The starting design is a 79-residue minibinder that rests its second and third helices against a helical surface of an HPt domain-containing protein from Arthrobacter. All structures and effects on binding described here are computed, not measured.

Target sequence: MSDRRISLSLVSVGTLRELSNQMGPDVCRQFVGNYMEMWDGRYSKLVSTLHMQDYPAALDVVLSIKISSHMAGADRLAKLAQHAEQLVHKQDQGGLVSMLESFRKCGEDTLHQLEQALPNV

Starting binder: NMNEVLDLGELIKKAIKDVDSMTLEEARKLLKKIFLKFTSLGNMLEEEGGSTSEFIMYYKVHKLFMQFQQMVKEKAERS

The predicted pose of the binder on its target:
Amino acid sequence: MSDRRISLSLVSVGTLRELSNQMGPDVCRQFVGNYMEMWDGRYSKLVSTLHMQDYPAALDVVLSIKISSHMAGADRLAKLAQHAEQLVHKQDQGGLVSMLESFRKCGEDTLHQLEQALPNV
Amino acid sequence: NMNEVLDLGELIKKAIKDVDSMTLEEARKLLKKIFLKFTSLGNMLEEEGGSTSEFIMYYKVHKLFMQFQQMVKEKAERS
């Protein structure tokens, strides 16, 4: 049984609450819903751009993840994107590829926490 | 799309400059307008395949957005 008193360490409740206060709950839910829907596409593009070693395109994806994650309160995923951004600038292929499982797992866990938070925004 | 990114950046810079002379309601309405423009622009860049230069500038505009968002929050807390 899910317990709402458990800390949402991957998602900042404070960030979502402030976004809802500033934009209204409907706009907040629409933004978060769109963020959740776009994750599979963003992850797939990260994987494909790294396989092609297309670092300009990889940077575009990493920045998209970083910005949207910051806005949605997805702090852990935003931190992963910040780290990946540094590695893209260094063209550190091995480091970037090694981060892909972290992105996949963190993304899945983040979406789960956002789904739980969405009714209360 | 570069012109739209730059124009949004200039809008936010003006909002930052003017926030102290706004009422809280005016600031909140402007912040919501900026948020909607910012998120729509980001979606467009991803869907249409924006250039890396456009994404880098969008990232810089995001920093301005966060600054204005914080200023509006602080204005509300002092009300």

At the center, binder Phe35, Phe38, Tyr58 and His62 cover a hydrophobic patch that includes target Phe31, Ile67 and Met71. At one end, binder Leu31, Lys32 and Gln69 gather around target Gln22 and Met23. At the other, binder Glu46 pairs with target Arg42, and binder Thr52 hydrogen-bonds to target Asp60 and the backbone of target Pro56.

Each mutant is made from, and compared with, the best design so far, called the parent. Residues belong to the binder unless marked as the target's.

What does Phe38Leu/Tyr59Leu do? Phe38 lies against target Ile67 and Met71, while Tyr59 touches target Leu63, Lys66 and Ile67 and hydrogen-bonds to that lysine.

The pair is predicted to be very harmful. Leu38 reaches only target Met71 and Leu59 only target Ile67, suggesting that leucines cover too little of the surface the rings occupied.

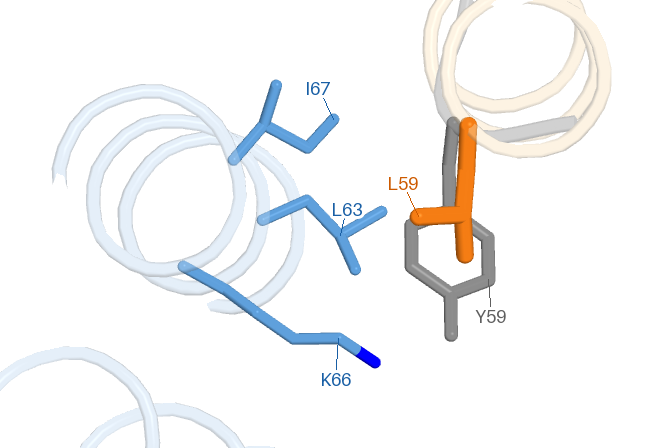
Tyr59Leu near target Leu63, Lys66 and Ile67, with the old side chain gray, the new one orange and target residues blue. Only one of the repeated predictions is pictured each time, with dashes for its possible hydrogen bonds; a bond that most other predictions lack is treated as absent in the text.

Leu31 sits against target Gln22 and Met23, and Lys73 against target Glu18. How does Leu31Ile/Lys73Glu fare?

It is expected to reduce affinity sharply. Ile31 loses target Met23, Glu73 puts a negative charge beside target Glu18, and two nearby hydrogen bonds involving backbone disappear. Poorer fit and repulsion may both contribute.

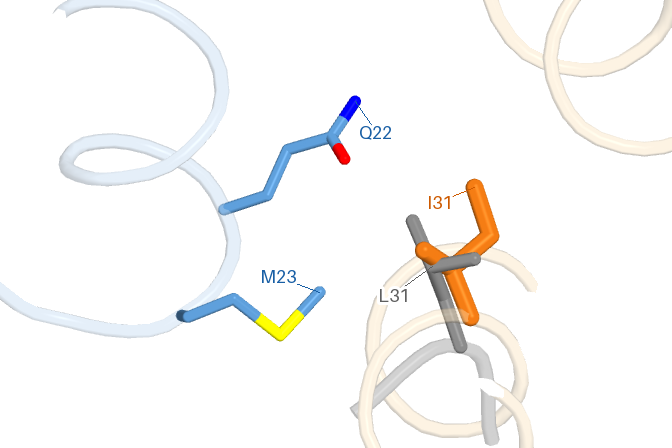
Leu31Ile beside target Gln22 and Met23.

What about Leu31Ile/Lys32Ser, which also replaces a lysine that touches target Met23 and hydrogen-bonds to its backbone?

This mutant is predicted to be very harmful too. Both new residues merely graze the target, and the bond is gone, although Leu36 now meets target Met23. Serine is probably too short to stand in for lysine.

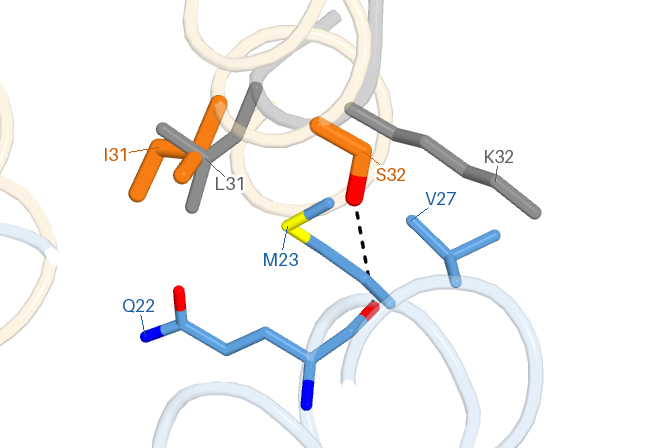
Leu31Ile/Lys32Ser with target Gln22, Met23 and Val27.

Glu46 forms a salt bridge with target Arg42 and touches target Ser64. What happens when it changes along with Leu31, in Leu31Met/Glu46Lys?

A large reduction in affinity is expected. The binder cannot be placed reliably, so its contacts are unknown, but a lysine facing target Arg42 would plausibly turn attraction into repulsion.

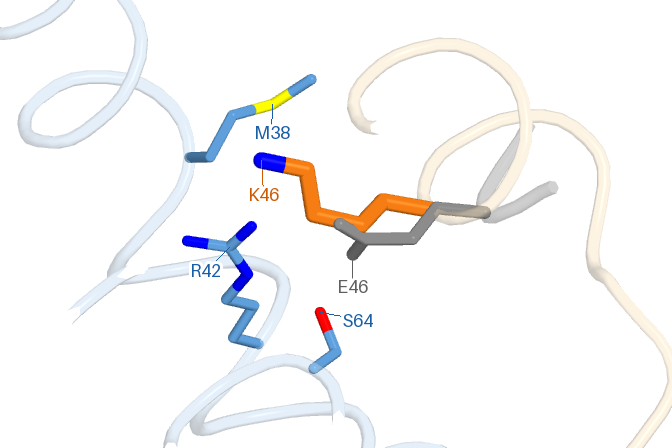
Glu46Lys with target Met38, Arg42 and Ser64.

And Phe35Tyr/Glu46Leu, which alters that glutamate and a ring nestled among target Leu19, Met23, Val27, Phe31 and Met71?

The combination is predicted to be highly harmful, again with no trustworthy arrangement of the complex. Burying a hydroxyl among nonpolar side chains and giving up the salt bridge are both possible costs.

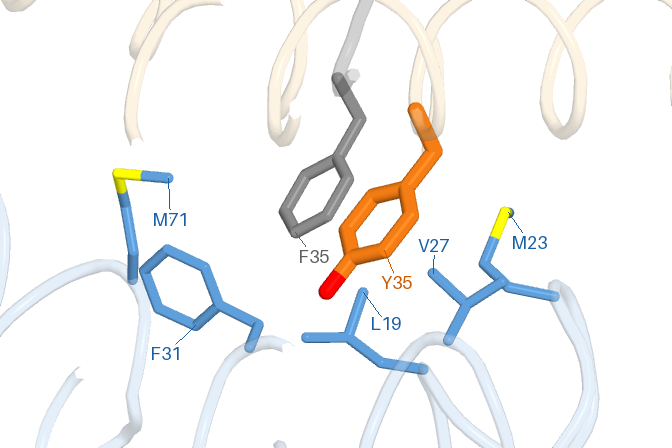
Phe35Tyr among target Leu19, Met23, Val27, Phe31 and Met71.

What comes of Asn1His/Gly49Asn, at two loop positions with no lasting target contact?

These mutations are predicted to be helpful, and the mutant becomes the parent. His1 stays unengaged, while Asn49 hydrogen-bonds to target Lys45. That added bond is the likelier explanation, though neither mutation is tested alone.

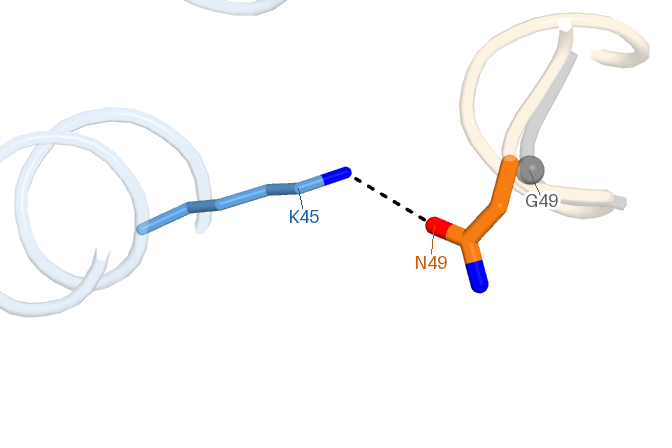
Gly49Asn beside target Lys45.

How does Lys32Glu/Met66His compare, given that Lys32 bonds to the backbone of target Met23 and Met66 leans on target His70?

It is expected to reduce affinity greatly. Glu32 still touches target Met23, but a carboxylate cannot donate a hydrogen bond to a backbone carbonyl, and His66 makes no consistent contact. Either loss could matter.

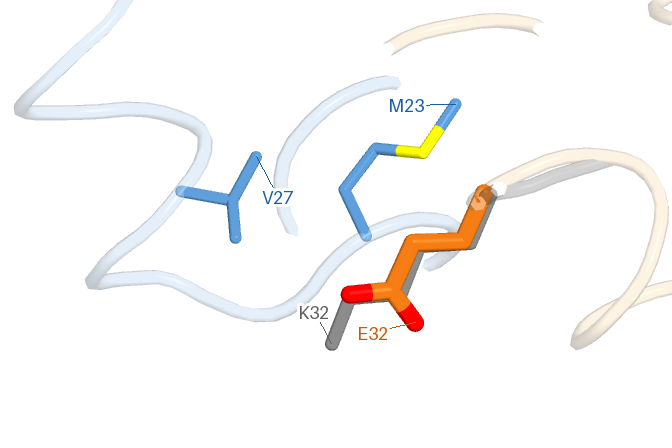
Lys32Glu near target Met23 and Val27.

Tyr59 hydrogen-bonds to target Lys66, and Gln69 to target Gln22. What is the effect of Tyr59Phe/Gln69Leu?

The predicted effect is very harmful. Phe59 stays against target Lys66 and Ile67 without the bond, and Leu69 only brushes target Leu19 and Gln22. A new bond from Arg28 to target Gln22 apparently cannot offset the lost polar contacts, which include the bonds from Lys32 and Thr52 to the target backbone.

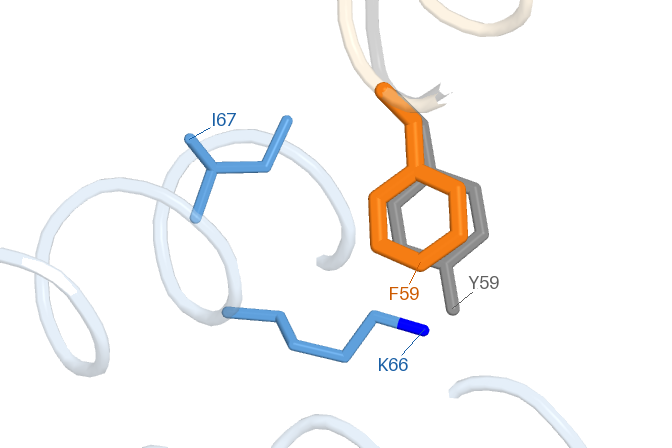
Tyr59Phe with target Lys66 and Ile67.

What follows from Ser40Lys/Leu41Ile, at two positions in the second helix that have no steady hold on the target?

The change is predicted to be harmless but brings no clear gain, so the parent stays. Neither new residue engages the target, which probably explains the indifference.

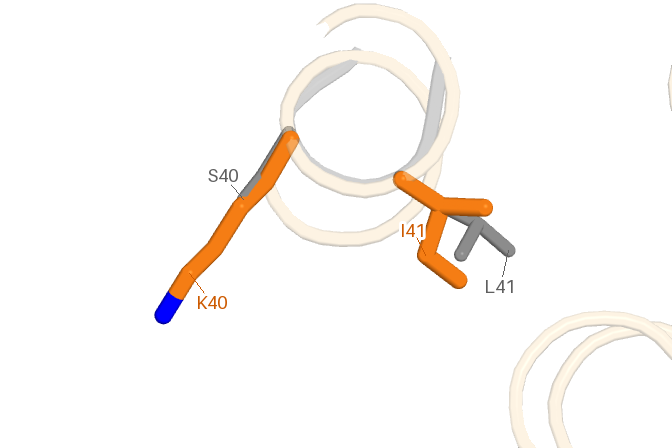
Ser40Lys/Leu41Ile, with no target residue close enough to draw.

Phe38 and Tyr58 both rest on target Ile67. How does Phe38Leu/Tyr58Met turn out?

Affinity is expected to fall steeply. Leu38 keeps only target Met71, and Met58 scarcely reaches target Ile67. Both mutants containing Leu38 lose its position's contact with that isoleucine, hinting that aromatic cover matters there.

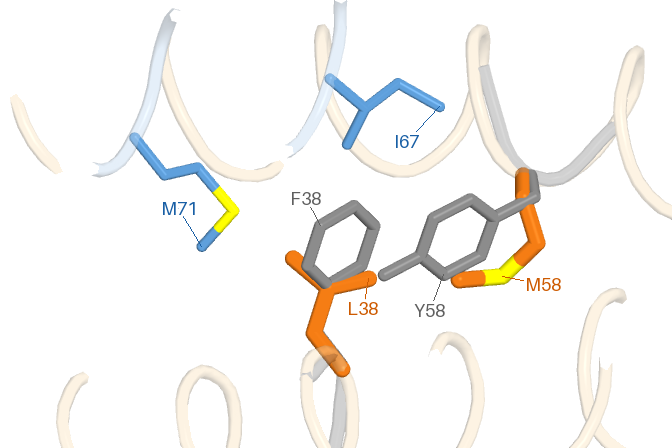
Phe38Leu/Tyr58Met with target Ile67 and Met71.

What does Leu31Asn/Asn43Phe bring, where Leu31 contacts target Gln22 and Met23 and Asn43 just skims target Asn34 and Met38?

It is predicted to be strongly harmful. Asn31 hydrogen-bonds to target Gln22 and Phe43 meets target Met38, but position 31 loses its packing and Gln69 loses a bond to target Gln22. Every mutant replacing Leu31 has fared badly, so leucine's shape may matter, though each carries a second mutation.

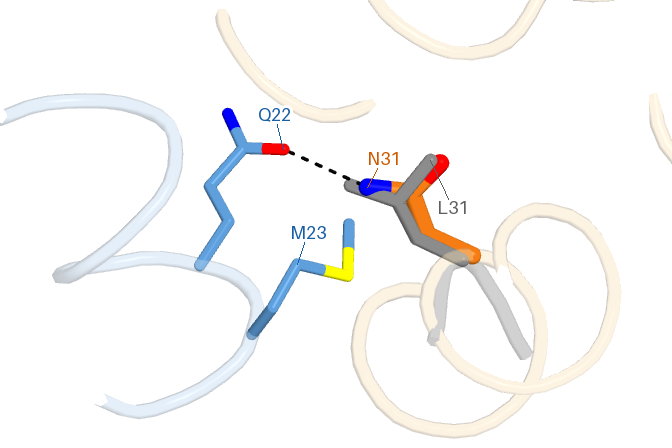
Leu31Asn beside target Gln22 and Met23.

With Lys32 bonded to target Met23 and Phe55 lying against target Asp60, what does Lys32Gln/Phe55Leu do?

The mutant is expected to have much lower affinity. Gln32 bonds to the backbone of target Gln22 instead, and Leu55 still touches target Asp60. These modest shifts do not readily explain so large an effect.

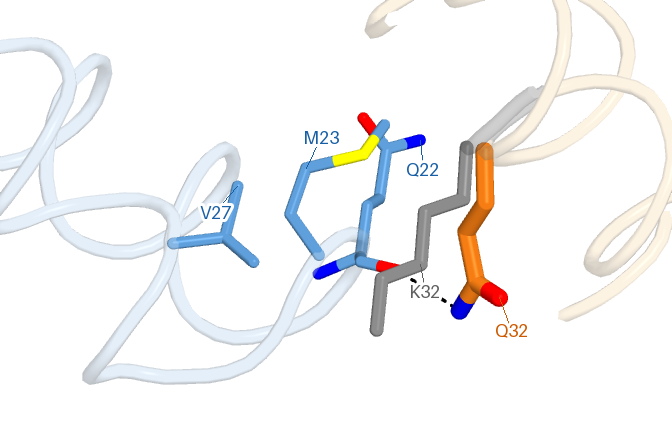
Lys32Gln near target Gln22, Met23 and Val27.

Neither Met44 nor Ser53 makes steady contact with the target. What about Met44Lys/Ser53Glu?

This pair is expected to enhance affinity and is carried forward. Neither new residue holds the target either, so contacts do not explain the gain. Charged side chains may simply suit these sites on the binder's helices.

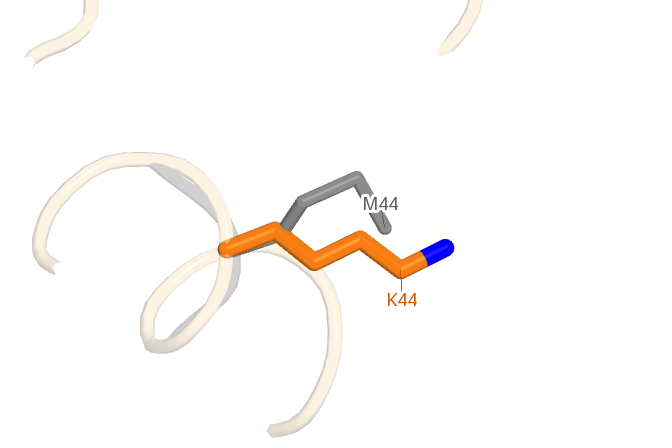
Met44Lys, with no target residue near enough to show.

Tyr59 touches target Lys66 and Ile67, bonding to the former, while His62 lies on target Ile67, His70 and Met71. How does Tyr59Asp/His62Phe fare?

It is predicted to be helpful and becomes the parent. Asp59 forms a salt bridge with target Lys66 and touches target Leu63 and Ile67, though it lies near the like charge of target Glu85. Phe62 keeps the histidine's three partners, and Ile56 gains target Leu59, while Phe65 and Met66 lose contacts. The charge pair, the more hydrophobic ring or both could be responsible.

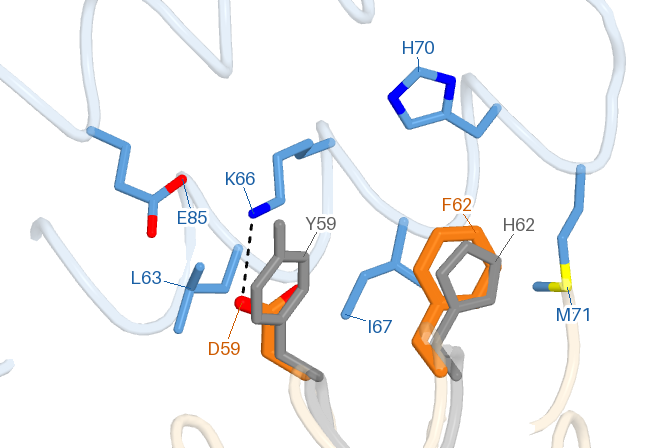
Tyr59Asp/His62Phe with target Leu63, Lys66, Ile67, His70, Met71 and Glu85.

What happens with Leu36Tyr/Phe55Arg, when Leu36 hardly reaches target Val27 and Phe55 rests on target Asp60?

A large loss of affinity is expected. Tyr36 settles against target Val27, and Arg55 gains a salt bridge to target Asp60 and a hydrogen bond to target Ser64. However, Lys32 and Thr52 both lose their bonds to the target backbone, so the longer side chains may unseat the two ends of the interface.

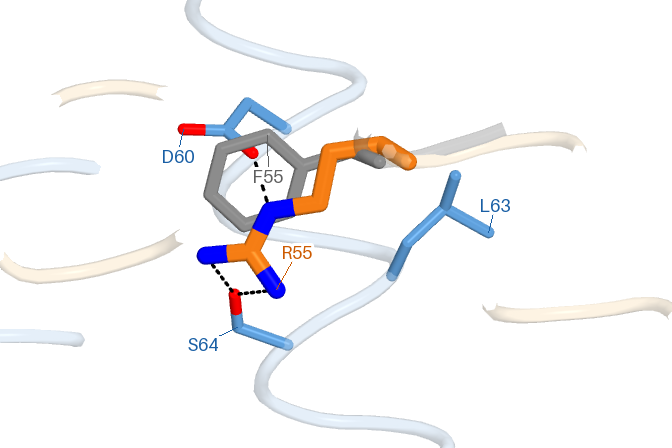
Phe55Arg near target Asp60, Leu63 and Ser64.

Glu46 pairs with target Arg42, and Ile56 now touches target Leu59. Where does Glu46Val/Ile56Asp lead?

It is predicted to be harmful, though less so than the earlier setbacks. Val46 meets target Met38 but cannot form the salt bridge, and Asp56 only grazes target Leu63. Losing both a charge pair and a nonpolar contact is the likely cost.

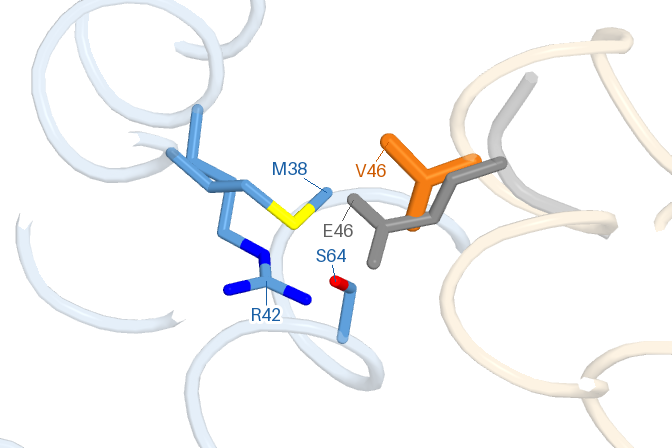
Glu46Val with target Met38, Arg42 and Ser64.

What of Phe38Trp/Phe62Ile, which replaces two rings sharing target Ile67 and Met71, the second also touching target His70?

The exchange is predicted to be very harmful. Trp38 adds contact with target Phe31, whereas Ile62 loses target His70. Position 62 may need a ring, or tryptophan may crowd the center; this mutant cannot separate the two.

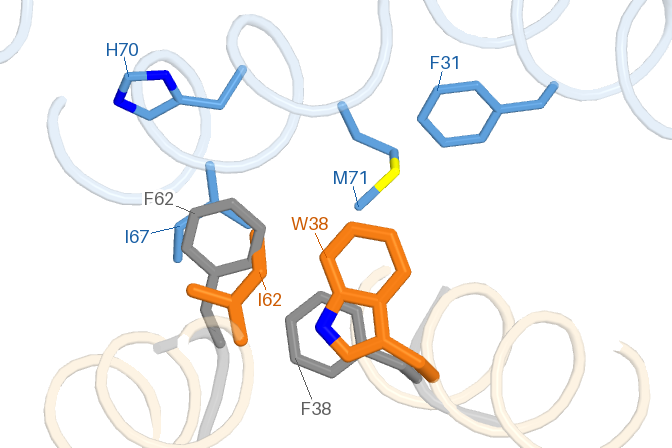
Phe38Trp/Phe62Ile among target Phe31, Ile67, His70 and Met71.

In the parent, Phe35 contacts target Leu19, Met23, Val27 and Phe31, and Lys73 contacts target Glu18. How does Phe35Leu/Lys73Met compare?

It is expected to reduce affinity severely. Met73 keeps its neighbor, but Leu35 loses target Val27 and Phe31, and both Leu31 and Lys32 loosen their hold on target Met23. An underfilled pocket seems likely, although removing the charge at position 73 may contribute.

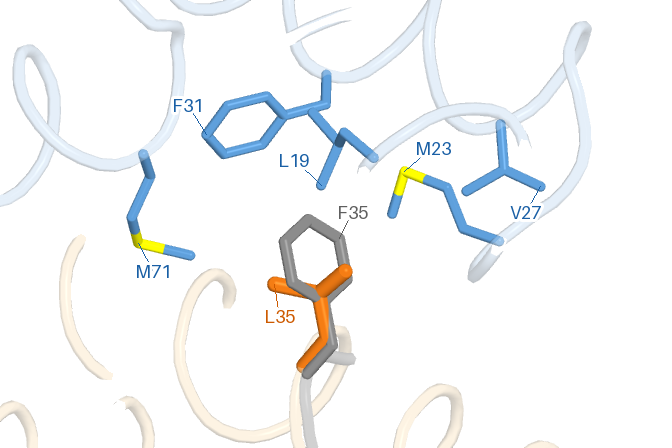
Phe35Leu among target Leu19, Met23, Val27, Phe31 and Met71.

The best design overall carries Asn1His/Met44Lys/Gly49Asn/Ser53Glu/Tyr59Asp/His62Phe. It is predicted to bind far better than the starting design, and its interface is modelled with confidence.

Final binder: HMNEVLDLGELIKKAIKDVDSMTLEEARKLLKKIFLKFTSLGNKLEEENGSTEEFIMYDKVFKLFMQFQQMVKEKAERS

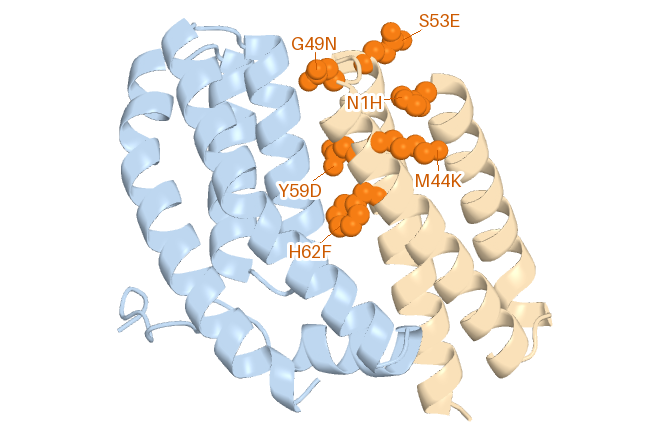
The final complex, with the target pale blue, the binder pale orange and side chains that differ from the start as orange spheres.

What, then, does this target want from a binder?

Because the mutations come in pairs, preferences at single positions are inferences. The predictions favor an aromatic center: Phe35 among target Leu19, Met23, Val27 and Phe31, and Phe38, Tyr58 and Phe62 around target Ile67, with the two phenylalanines also covering target Met71. Beside that center they favor acidic residues facing the target's positive charges, Glu46 for target Arg42 and Asp59 for target Lys66.

They also favor securing both ends. Leu31 supplies nonpolar packing and Lys32 and Gln69 supply hydrogen bonds around target Gln22 and Met23. Opposite them, Thr52 bonds to target Pro56 and Asp60, supported by hydrophobic Phe55 and Ile56. Polar residues at positions 44, 49 and 53 accompany predicted gains, although none holds a steady contact in the final complex.

The predictions argue against trading the interface rings for aliphatic side chains, removing the charge of Glu46 or disturbing the hydrogen bonds to the target backbone. Added contacts, even a salt bridge, do not ensure better predicted binding when established ones are lost.